Nanobody design against a bacterial 1-deoxy-D-xylulose-5-phosphate synthase

This site on bacterial 1-deoxy-D-xylulose-5-phosphate synthase offers a binder little oily surface. Its strands and loops mix acidic and basic side chains with small polar ones and only a few aromatic rings, so a nanobody has to make close contact among groups that water already solvates well.

Target sequence: MPSKSSTQSRIIWIECKGDDGIVGPARIGRVTFSKSGKSLYYRGDRFVTLAGQGFKSNYMRVGTHEHYWISRCRKDGRDALYNTDIVIDDEVQEEYWTEIRKKAENVNISCFQATGKTTR

Starting nanobody: QVQLVESGGGLVQAGGSLKVSCAASGRTVSKLSVAWFRQAPGKEREFVSGIIWSGSTEYADSVKGRFTISRDNTKNTVSLQMDSLKPEDTAVYYCAAYPSGLYLSEDPEAYIYWGQGTQVTVSS

A model of the two together, with the target as the first chain:
Amino acid sequence: MPSKSSTQSRIIWIECKGDDGIVGPARIGRVTFSKSGKSLYYRGDRFVTLAGQGFKSNYMRVGTHEHYWISRCRKDGRDALYNTDIVIDDEVQEEYWTEIRKKAENVNISCFQATGKTTR
Amino acid sequence: QVQLVESGGGLVQAGGSLKVSCAASGRTVSKLSVAWFRQAPGKEREFVSGIIWSGSTEYADSVKGRFTISRDNTKNTVSLQMDSLKPEDTAVYYCAAYPSGLYLSEDPEAYIYWGQGTQVTVSS
């Protein structure tokens, strides 16, 4: 029987926000959540929820002023708030296409472009 | 699917040495932040040592100068050489990993992949 991890993880959409829009490409990666649910971790960085804040960002990277939009990846792929390039972290690429998007023919796609849902 | 398997635990007298190893599969250790945590009975799991993609290493203060972490990219392993062992080092030692970022996290909640653990017992 495989050993059970005590840490829950999820494939997540991660968009960094600057004053004038997206900073760099959005990423699809794997995150873990703290036991309390107040924090999440991505590639070792810790993020906390933004208190009471609007639809353009919902997390802040601890120790910085960087704001993020971080959310579950949608089956229809309409995750981007803004027009952006997307980079899929290689450790989640197959799972993202096969399990979330249900588009197994795309498993070799490591990046793509998306049209955002909102104006800047 | 990253899997981690620890080996090398055992019983050793105080002042002795032991090497524990962590074999990774599913991803090269050079793309991972890999760390050793330990948990003694009745205590919280604590960071021992870690190594990030660049080869940079970190050590908990309680083990600095006695423990050495190393990585073998050919065998896809991360090992912890433990010298000058003390009874206080008695614990289950866990190998853990996540895809490398810029800095190594010492927080077990940041780690995605975990081994089953290997027991290290230091007798007086």

Every structure and outcome here is a computed estimate, presumably reasonable but never measured. Residues are numbered sequentially along each chain, not by an antibody scheme. Each design makes one change to the baseline, the best nanobody so far. At the start, the binder's CDR3 loop supplies most of the interface, while Arg27 and Lys31 in its CDR1 loop form salt bridges with target Asp90.

If Lys31 to Tyr went into the binder, would the complex be more or less stable?

Prediction: Much less stable. Lys31 pairs with target Asp90, whereas the Tyr variant has no reliable placement on the target. A neutral ring cannot replace the positive charge, which suggests that this salt bridge helps anchor CDR1. Lys31 stays.

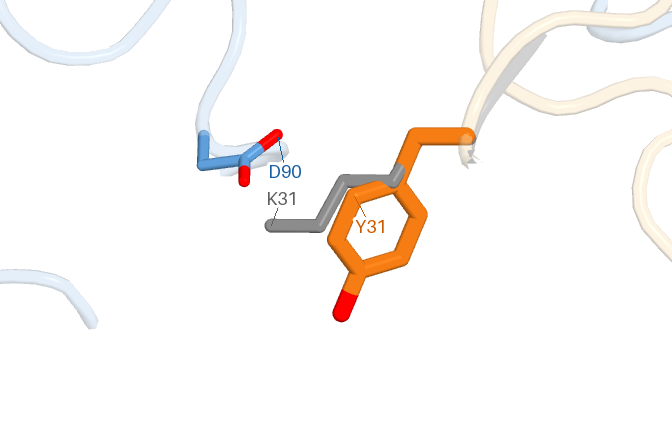
Lys31 to Tyr near target Asp90, overlaid on the baseline pose, with the old side chain gray, the new one orange and the target blue. Throughout, dashed lines are the polar contacts of just the one model drawn; the text follows the consensus of the predictions, so the two can differ.

Would swapping the baseline for the Asp107 to Pro variant improve binding?

Prediction: No, a large setback. In CDR3, Asp107 lies against target Tyr41 and hydrogen bonds to it. With Pro, no convincing complex forms. Proline's side chain cannot make that bond, and its ring may also distort the loop. The change is dropped.

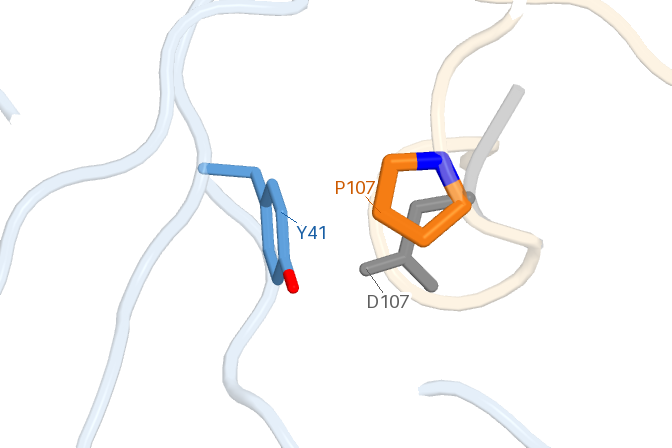
Asp107 to Pro beside target Tyr41, overlaid on the baseline pose.

Does Glu109 to Tyr improve the binder's affinity?

Prediction: Yes, computed affinity improves. This CDR3 position keeps its backbone hydrogen bond to target Thr32 and its contact with Ser34. Glu also touches target Tyr41 and hydrogen bonds to the backbone of Lys35, whereas Tyr rests against Lys35. A broad ring may suit that lysine's long hydrocarbon stem. The gain comes even though binder Ser100 loses a backbone hydrogen bond to target Arg43 and binder Ser105 eases away from target Gly44. Tyr109 joins the baseline.

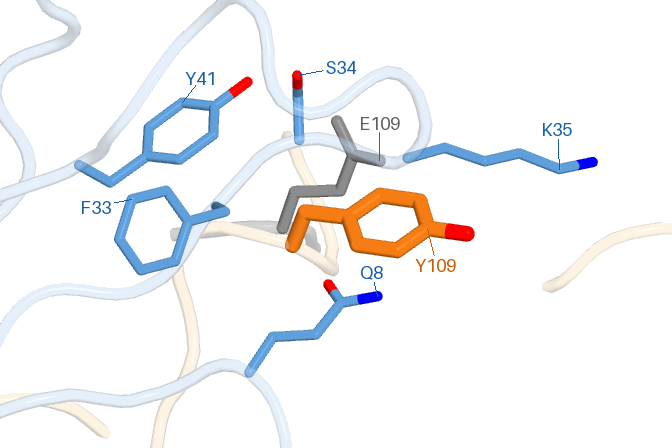
Glu109 to Tyr among target Phe33, Ser34, Lys35 and Tyr41.

Would Tyr98 to Gly strengthen the binder's grip?

Prediction: No, the modelled grip weakens sharply. Tyr98, early in CDR3, covers target Arg43 and Gly44, and without it the binding position becomes uncertain. Glycine removes the whole packing surface and probably loosens the loop too. Tyr98 is retained.

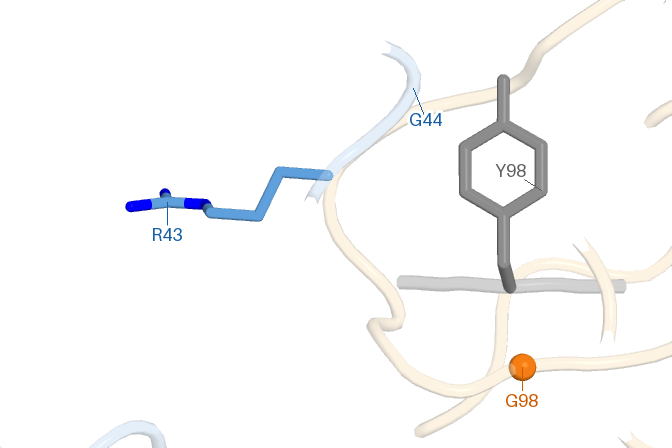
Tyr98 to Gly beside target Arg43 and Gly44.

Suppose the change is Tyr111 to Lys. Would that be an upgrade for binding?

Prediction: No, a severe downgrade. Tyr111 in CDR3 only grazes target Thr32, yet the Lys variant finds no dependable pose. So slight a contact does not explain the loss. The ring may support the loop's shape, or a positive charge may be unwelcome near target Arg30. Tyr111 stays.

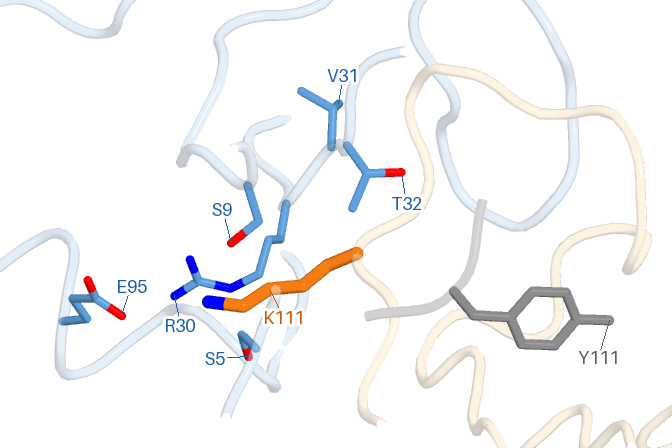
Tyr111 to Lys near target Ser9, Arg30 and Thr32, overlaid on the baseline pose.

In what direction, if any, would Asp107 to Trp move binding?

Prediction: Downward. The hydrogen bond to target Tyr41 disappears and the nanobody docks differently, with Trp lying against target Ile14, Tyr42, Phe47, Arg61 and Tyr68 and hydrogen bonding to Asp45. These contacts belong to a less favorable arrangement. Taken with the Pro variant, this suggests that a small hydrogen-bonding side chain suits the position. Asp107 remains.

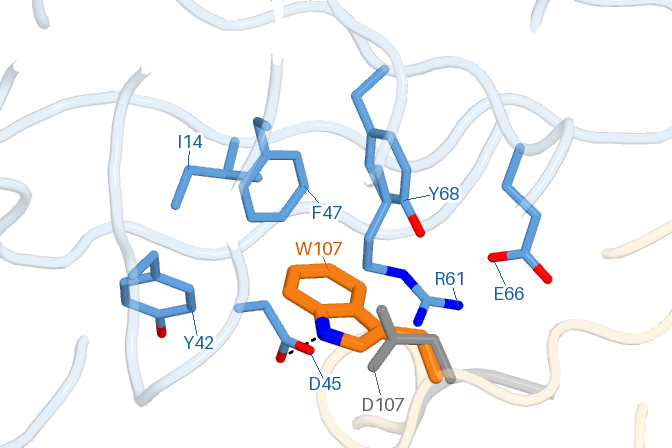
Asp107 to Trp near target Tyr42, Asp45, Phe47 and Tyr68, with the baseline overlaid on the variant's pose.

With Leu102 to Asp in the binder, would the complex be more or less stable?

Prediction: More stable. Neither residue makes a lasting contact with the target from this CDR3 position, so contacts do not explain the gain. Trading an oily side chain for a charged one might favor a useful loop shape or complement the site's basic residues from a distance. Asp102 is carried forward with Tyr109.

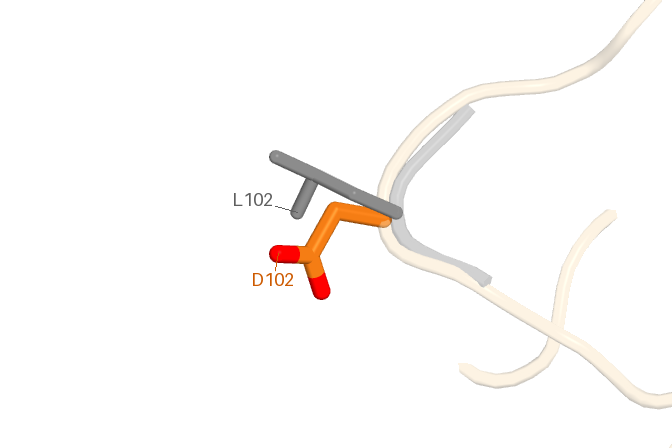
Leu102 to Asp, with no target residue close enough to show.

Would replacing the baseline with the Glu106 to Gly variant improve binding?

Prediction: No, it is a lateral move. This CDR3 residue has no consistent target partner before or after, and its side chain appears dispensable. The baseline keeps Glu106.

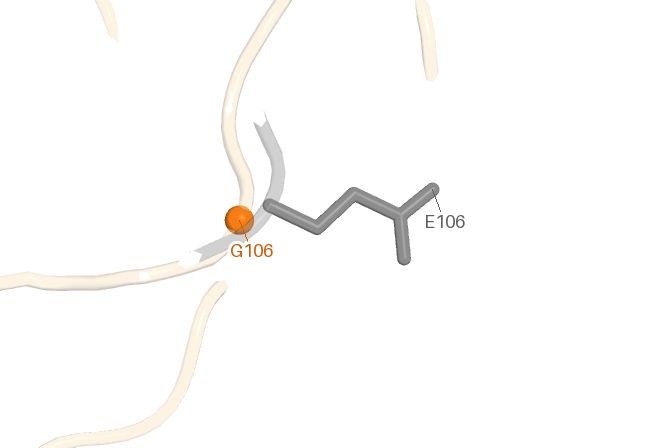
Glu106 to Gly, with no target residue within drawing range.

Does Tyr98 to Leu improve affinity for the target?

Prediction: No, expected affinity drops steeply. Where Tyr sits against target Arg43 and Gly44, Leu yields no trustworthy complex. Since Gly also fares badly, the position seems to need more than hydrophobic bulk, plausibly a flat ring that can lie along the arginine and the adjoining backbone. Tyr98 stays.

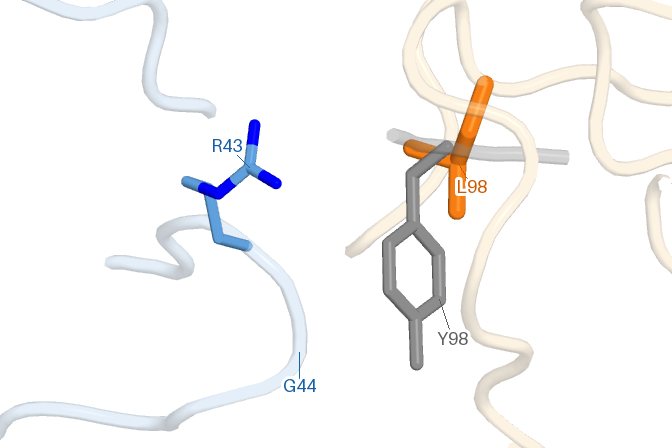
Tyr98 to Leu beside target Arg43 and Gly44.

Would Ala110 to Trp tighten the binder's hold?

Prediction: No, the modelled hold is far weaker. Ala110 in CDR3 tucks against target Tyr41. With Trp, the nanobody shifts to another pose, where the ring meets the target's Ile14, Cys16, Pro25, Ala26, Arg27 and Tyr68. The original space is probably too tight for so large a group. Ala110 is kept.

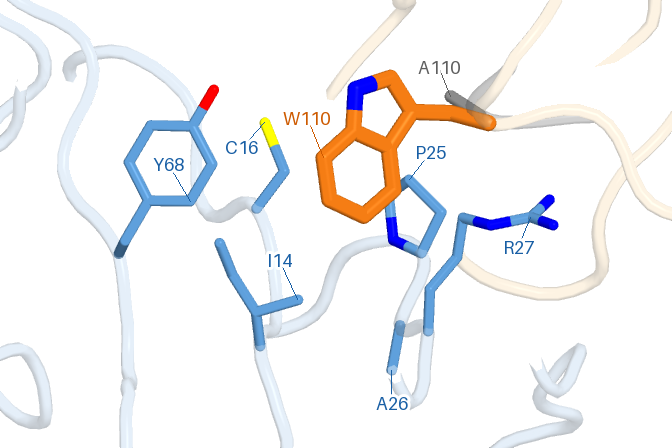
Ala110 to Trp near target Ile14, Cys16, Pro25 and Tyr68, with the baseline overlaid on the variant's pose.

Suppose Pro99 to Glu is swapped in. Is that an upgrade?

Prediction: No, more of a wash. Pro99 in CDR3 touches target Arg43 and Glu91, while Glu keeps only the Glu91 contact and brings like charges together. Binder Arg27 also loses its salt bridge to target Asp90 but escapes the nearby positive charge of target Arg43. These effects may partly offset each other. Pro99 stays.

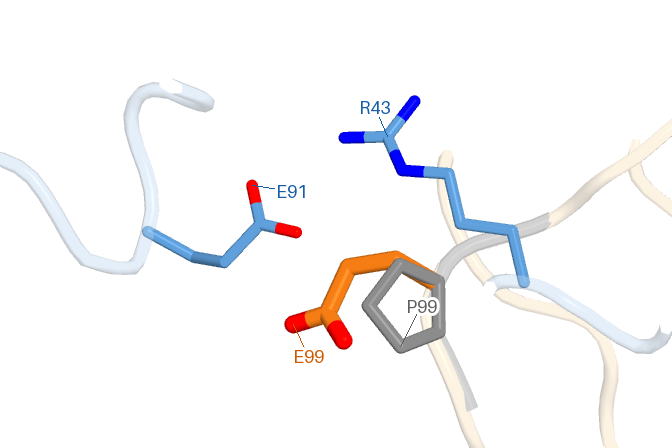
Pro99 to Glu beside target Arg43 and Glu91.

Which way, if any, would Ile112 to Ser move binding?

Prediction: Downward. In the baseline, Ile112 near the end of CDR3 leans on target Arg30 and shares a backbone hydrogen bond with target Thr7. Ser loses that bond and merely brushes target Arg30 and Thr32. The larger nonpolar side chain probably fits the arginine's stem and steadies the backbone. Ile112 remains.

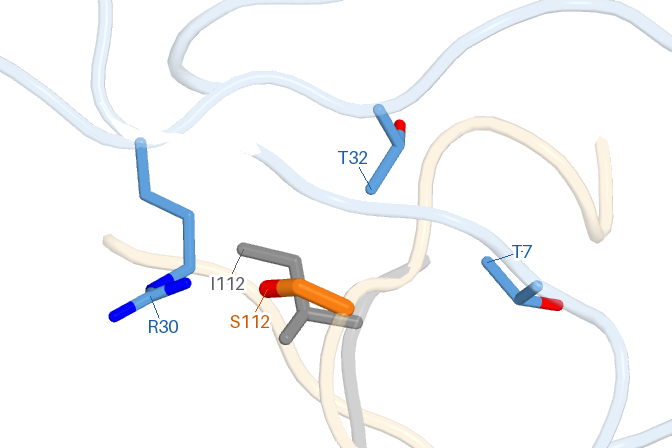
Ile112 to Ser near target Thr7, Arg30 and Thr32.

If Ser105 to Gly went into the binder, would the complex gain or lose stability?

Prediction: It loses a great deal. Ser105 in CDR3 lightly touches target Tyr41 and Gly44, and Gly makes no persistent contact. That small difference hardly accounts for the outcome, so added loop flexibility may be responsible. The change is discarded.

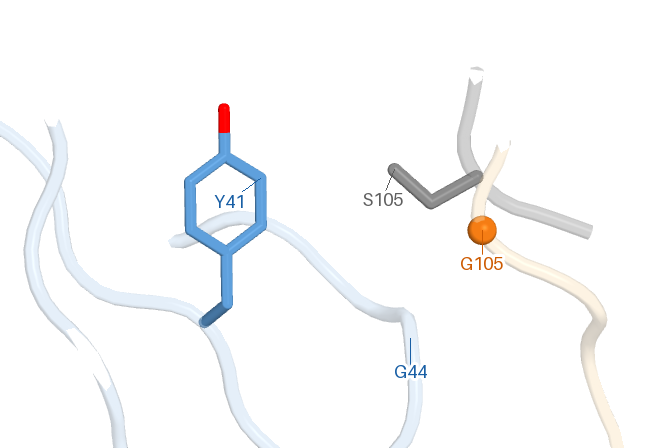
Ser105 to Gly near target Tyr41 and Gly44.

Would exchanging the baseline for the Tyr109 to Ile variant improve binding?

Prediction: No, a major setback. In the current baseline, Tyr109 contacts target Met1, Ser34, Lys35 and Tyr41, with its backbone hydrogen bonded to Thr32. The Ile variant cannot be placed with confidence. Glu and Tyr both support the pose, so the trouble may be isoleucine's shorter reach or its branching next to the backbone. Tyr109 stays.

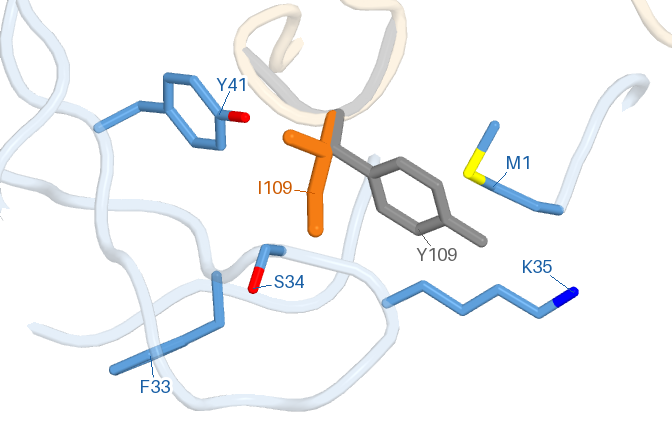
Tyr109 to Ile near target Met1, Ser34, Lys35 and Tyr41, overlaid on the baseline pose.

Does Gly101 to Tyr raise the binder's affinity?

Prediction: No, computed affinity falls sharply. Gly101 in CDR3 just reaches target Arg43. Tyr gains no stable contact, and binder Pro99 loses its own contact with that arginine. A bulky residue probably reshapes a turn that glycine accommodates easily. Gly101 is retained.

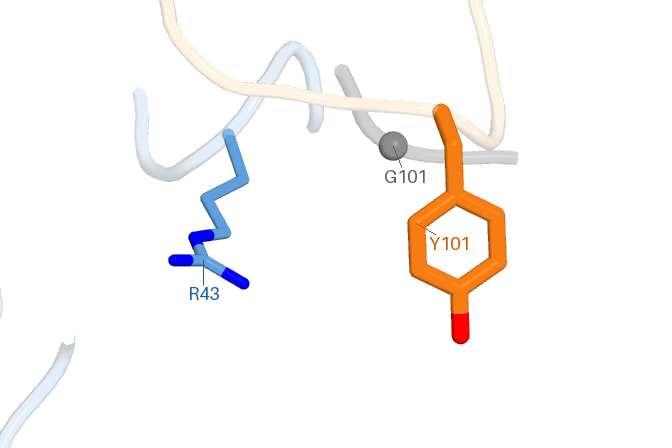
Gly101 to Tyr near target Arg43.

Would Ser33 to Ala strengthen the grip on the target?

Prediction: Yes, modelled binding strengthens. This CDR1 position has no regular contact with the target in either form, leaving the gain unexplained by the interface. Removing the hydroxyl may improve packing within the nanobody. Ala33 enters the baseline.

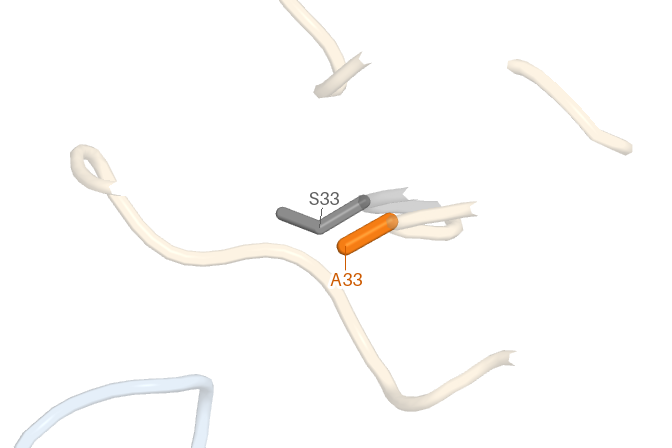
Ser33 to Ala, with no target residue near enough to appear.

Suppose Ala110 to Ser goes in. Would that be an upgrade for binding?

Prediction: No, a steep downgrade. Ser sits against target Tyr41 just as Ala does, so the contacts alone give no reason. Burying a hydroxyl without a good partner may be costly. Alongside the Trp variant, this points to a need for a side chain that is both small and nonpolar. Ala110 stays.

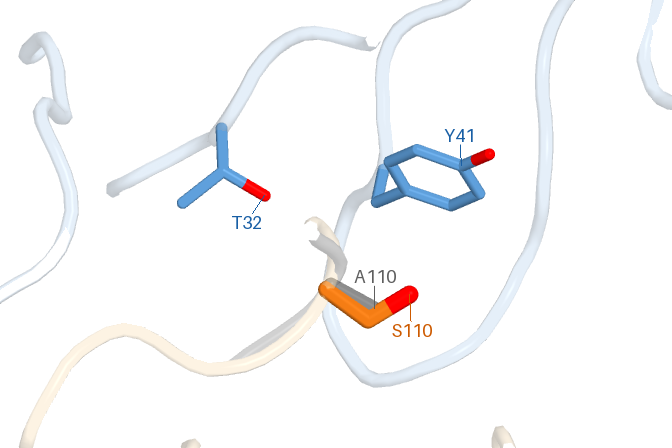
Ala110 to Ser beside target Thr32 and Tyr41.

The best design overall combines Glu109 to Tyr, Leu102 to Asp and Ser33 to Ala. It is predicted to be far better than the starting nanobody, although confidence in its modelled interface is only moderate.

Final nanobody: QVQLVESGGGLVQAGGSLKVSCAASGRTVSKLAVAWFRQAPGKEREFVSGIIWSGSTEYADSVKGRFTISRDNTKNTVSLQMDSLKPEDTAVYYCAAYPSGDYLSEDPYAYIYWGQGTQVTVSS

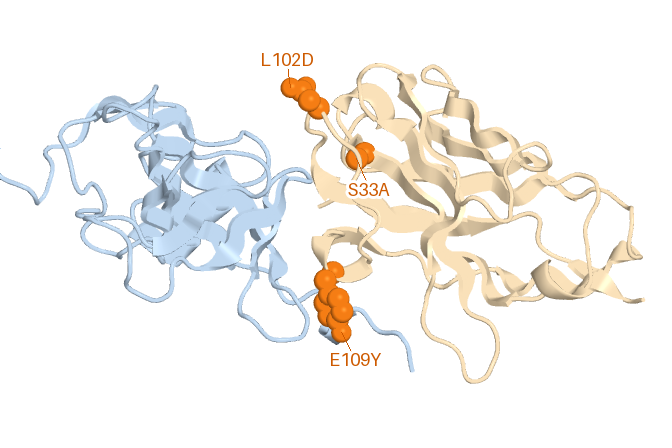
The final complex, with the target pale blue, the binder pale orange and the side chains that differ from the start as orange spheres.

Against this target, the predictions favor a closely fitted CDR3 backed by a positive charge in CDR1, where Lys31 pairs with target Asp90. They favor aromatic rings at binder position 98, over target Arg43 and Gly44, and at position 109, along target Ser34 and Lys35 with a backbone hydrogen bond to Thr32. Target Tyr41 is best met by the binder's compact, hydrogen-bonding Asp107 and small, nonpolar Ala110, and target Arg30 by the larger hydrophobic Ile112. Binder Gly101, whose backbone bonds to that of target Arg43, is worth preserving, as are Ser105 and Tyr111, which may hold the loop in shape. Away from direct contact, Asp at 102 and Ala at 33 are preferred, while Glu at the contacting position 99 and Gly at 106 make little difference. The predictions argue against bulk at 101, 107 or 110, proline at 107, a hydroxyl at 110, branched aliphatic replacements for the rings at 98 and 109, and any assumption that a residue with little target contact is free to change.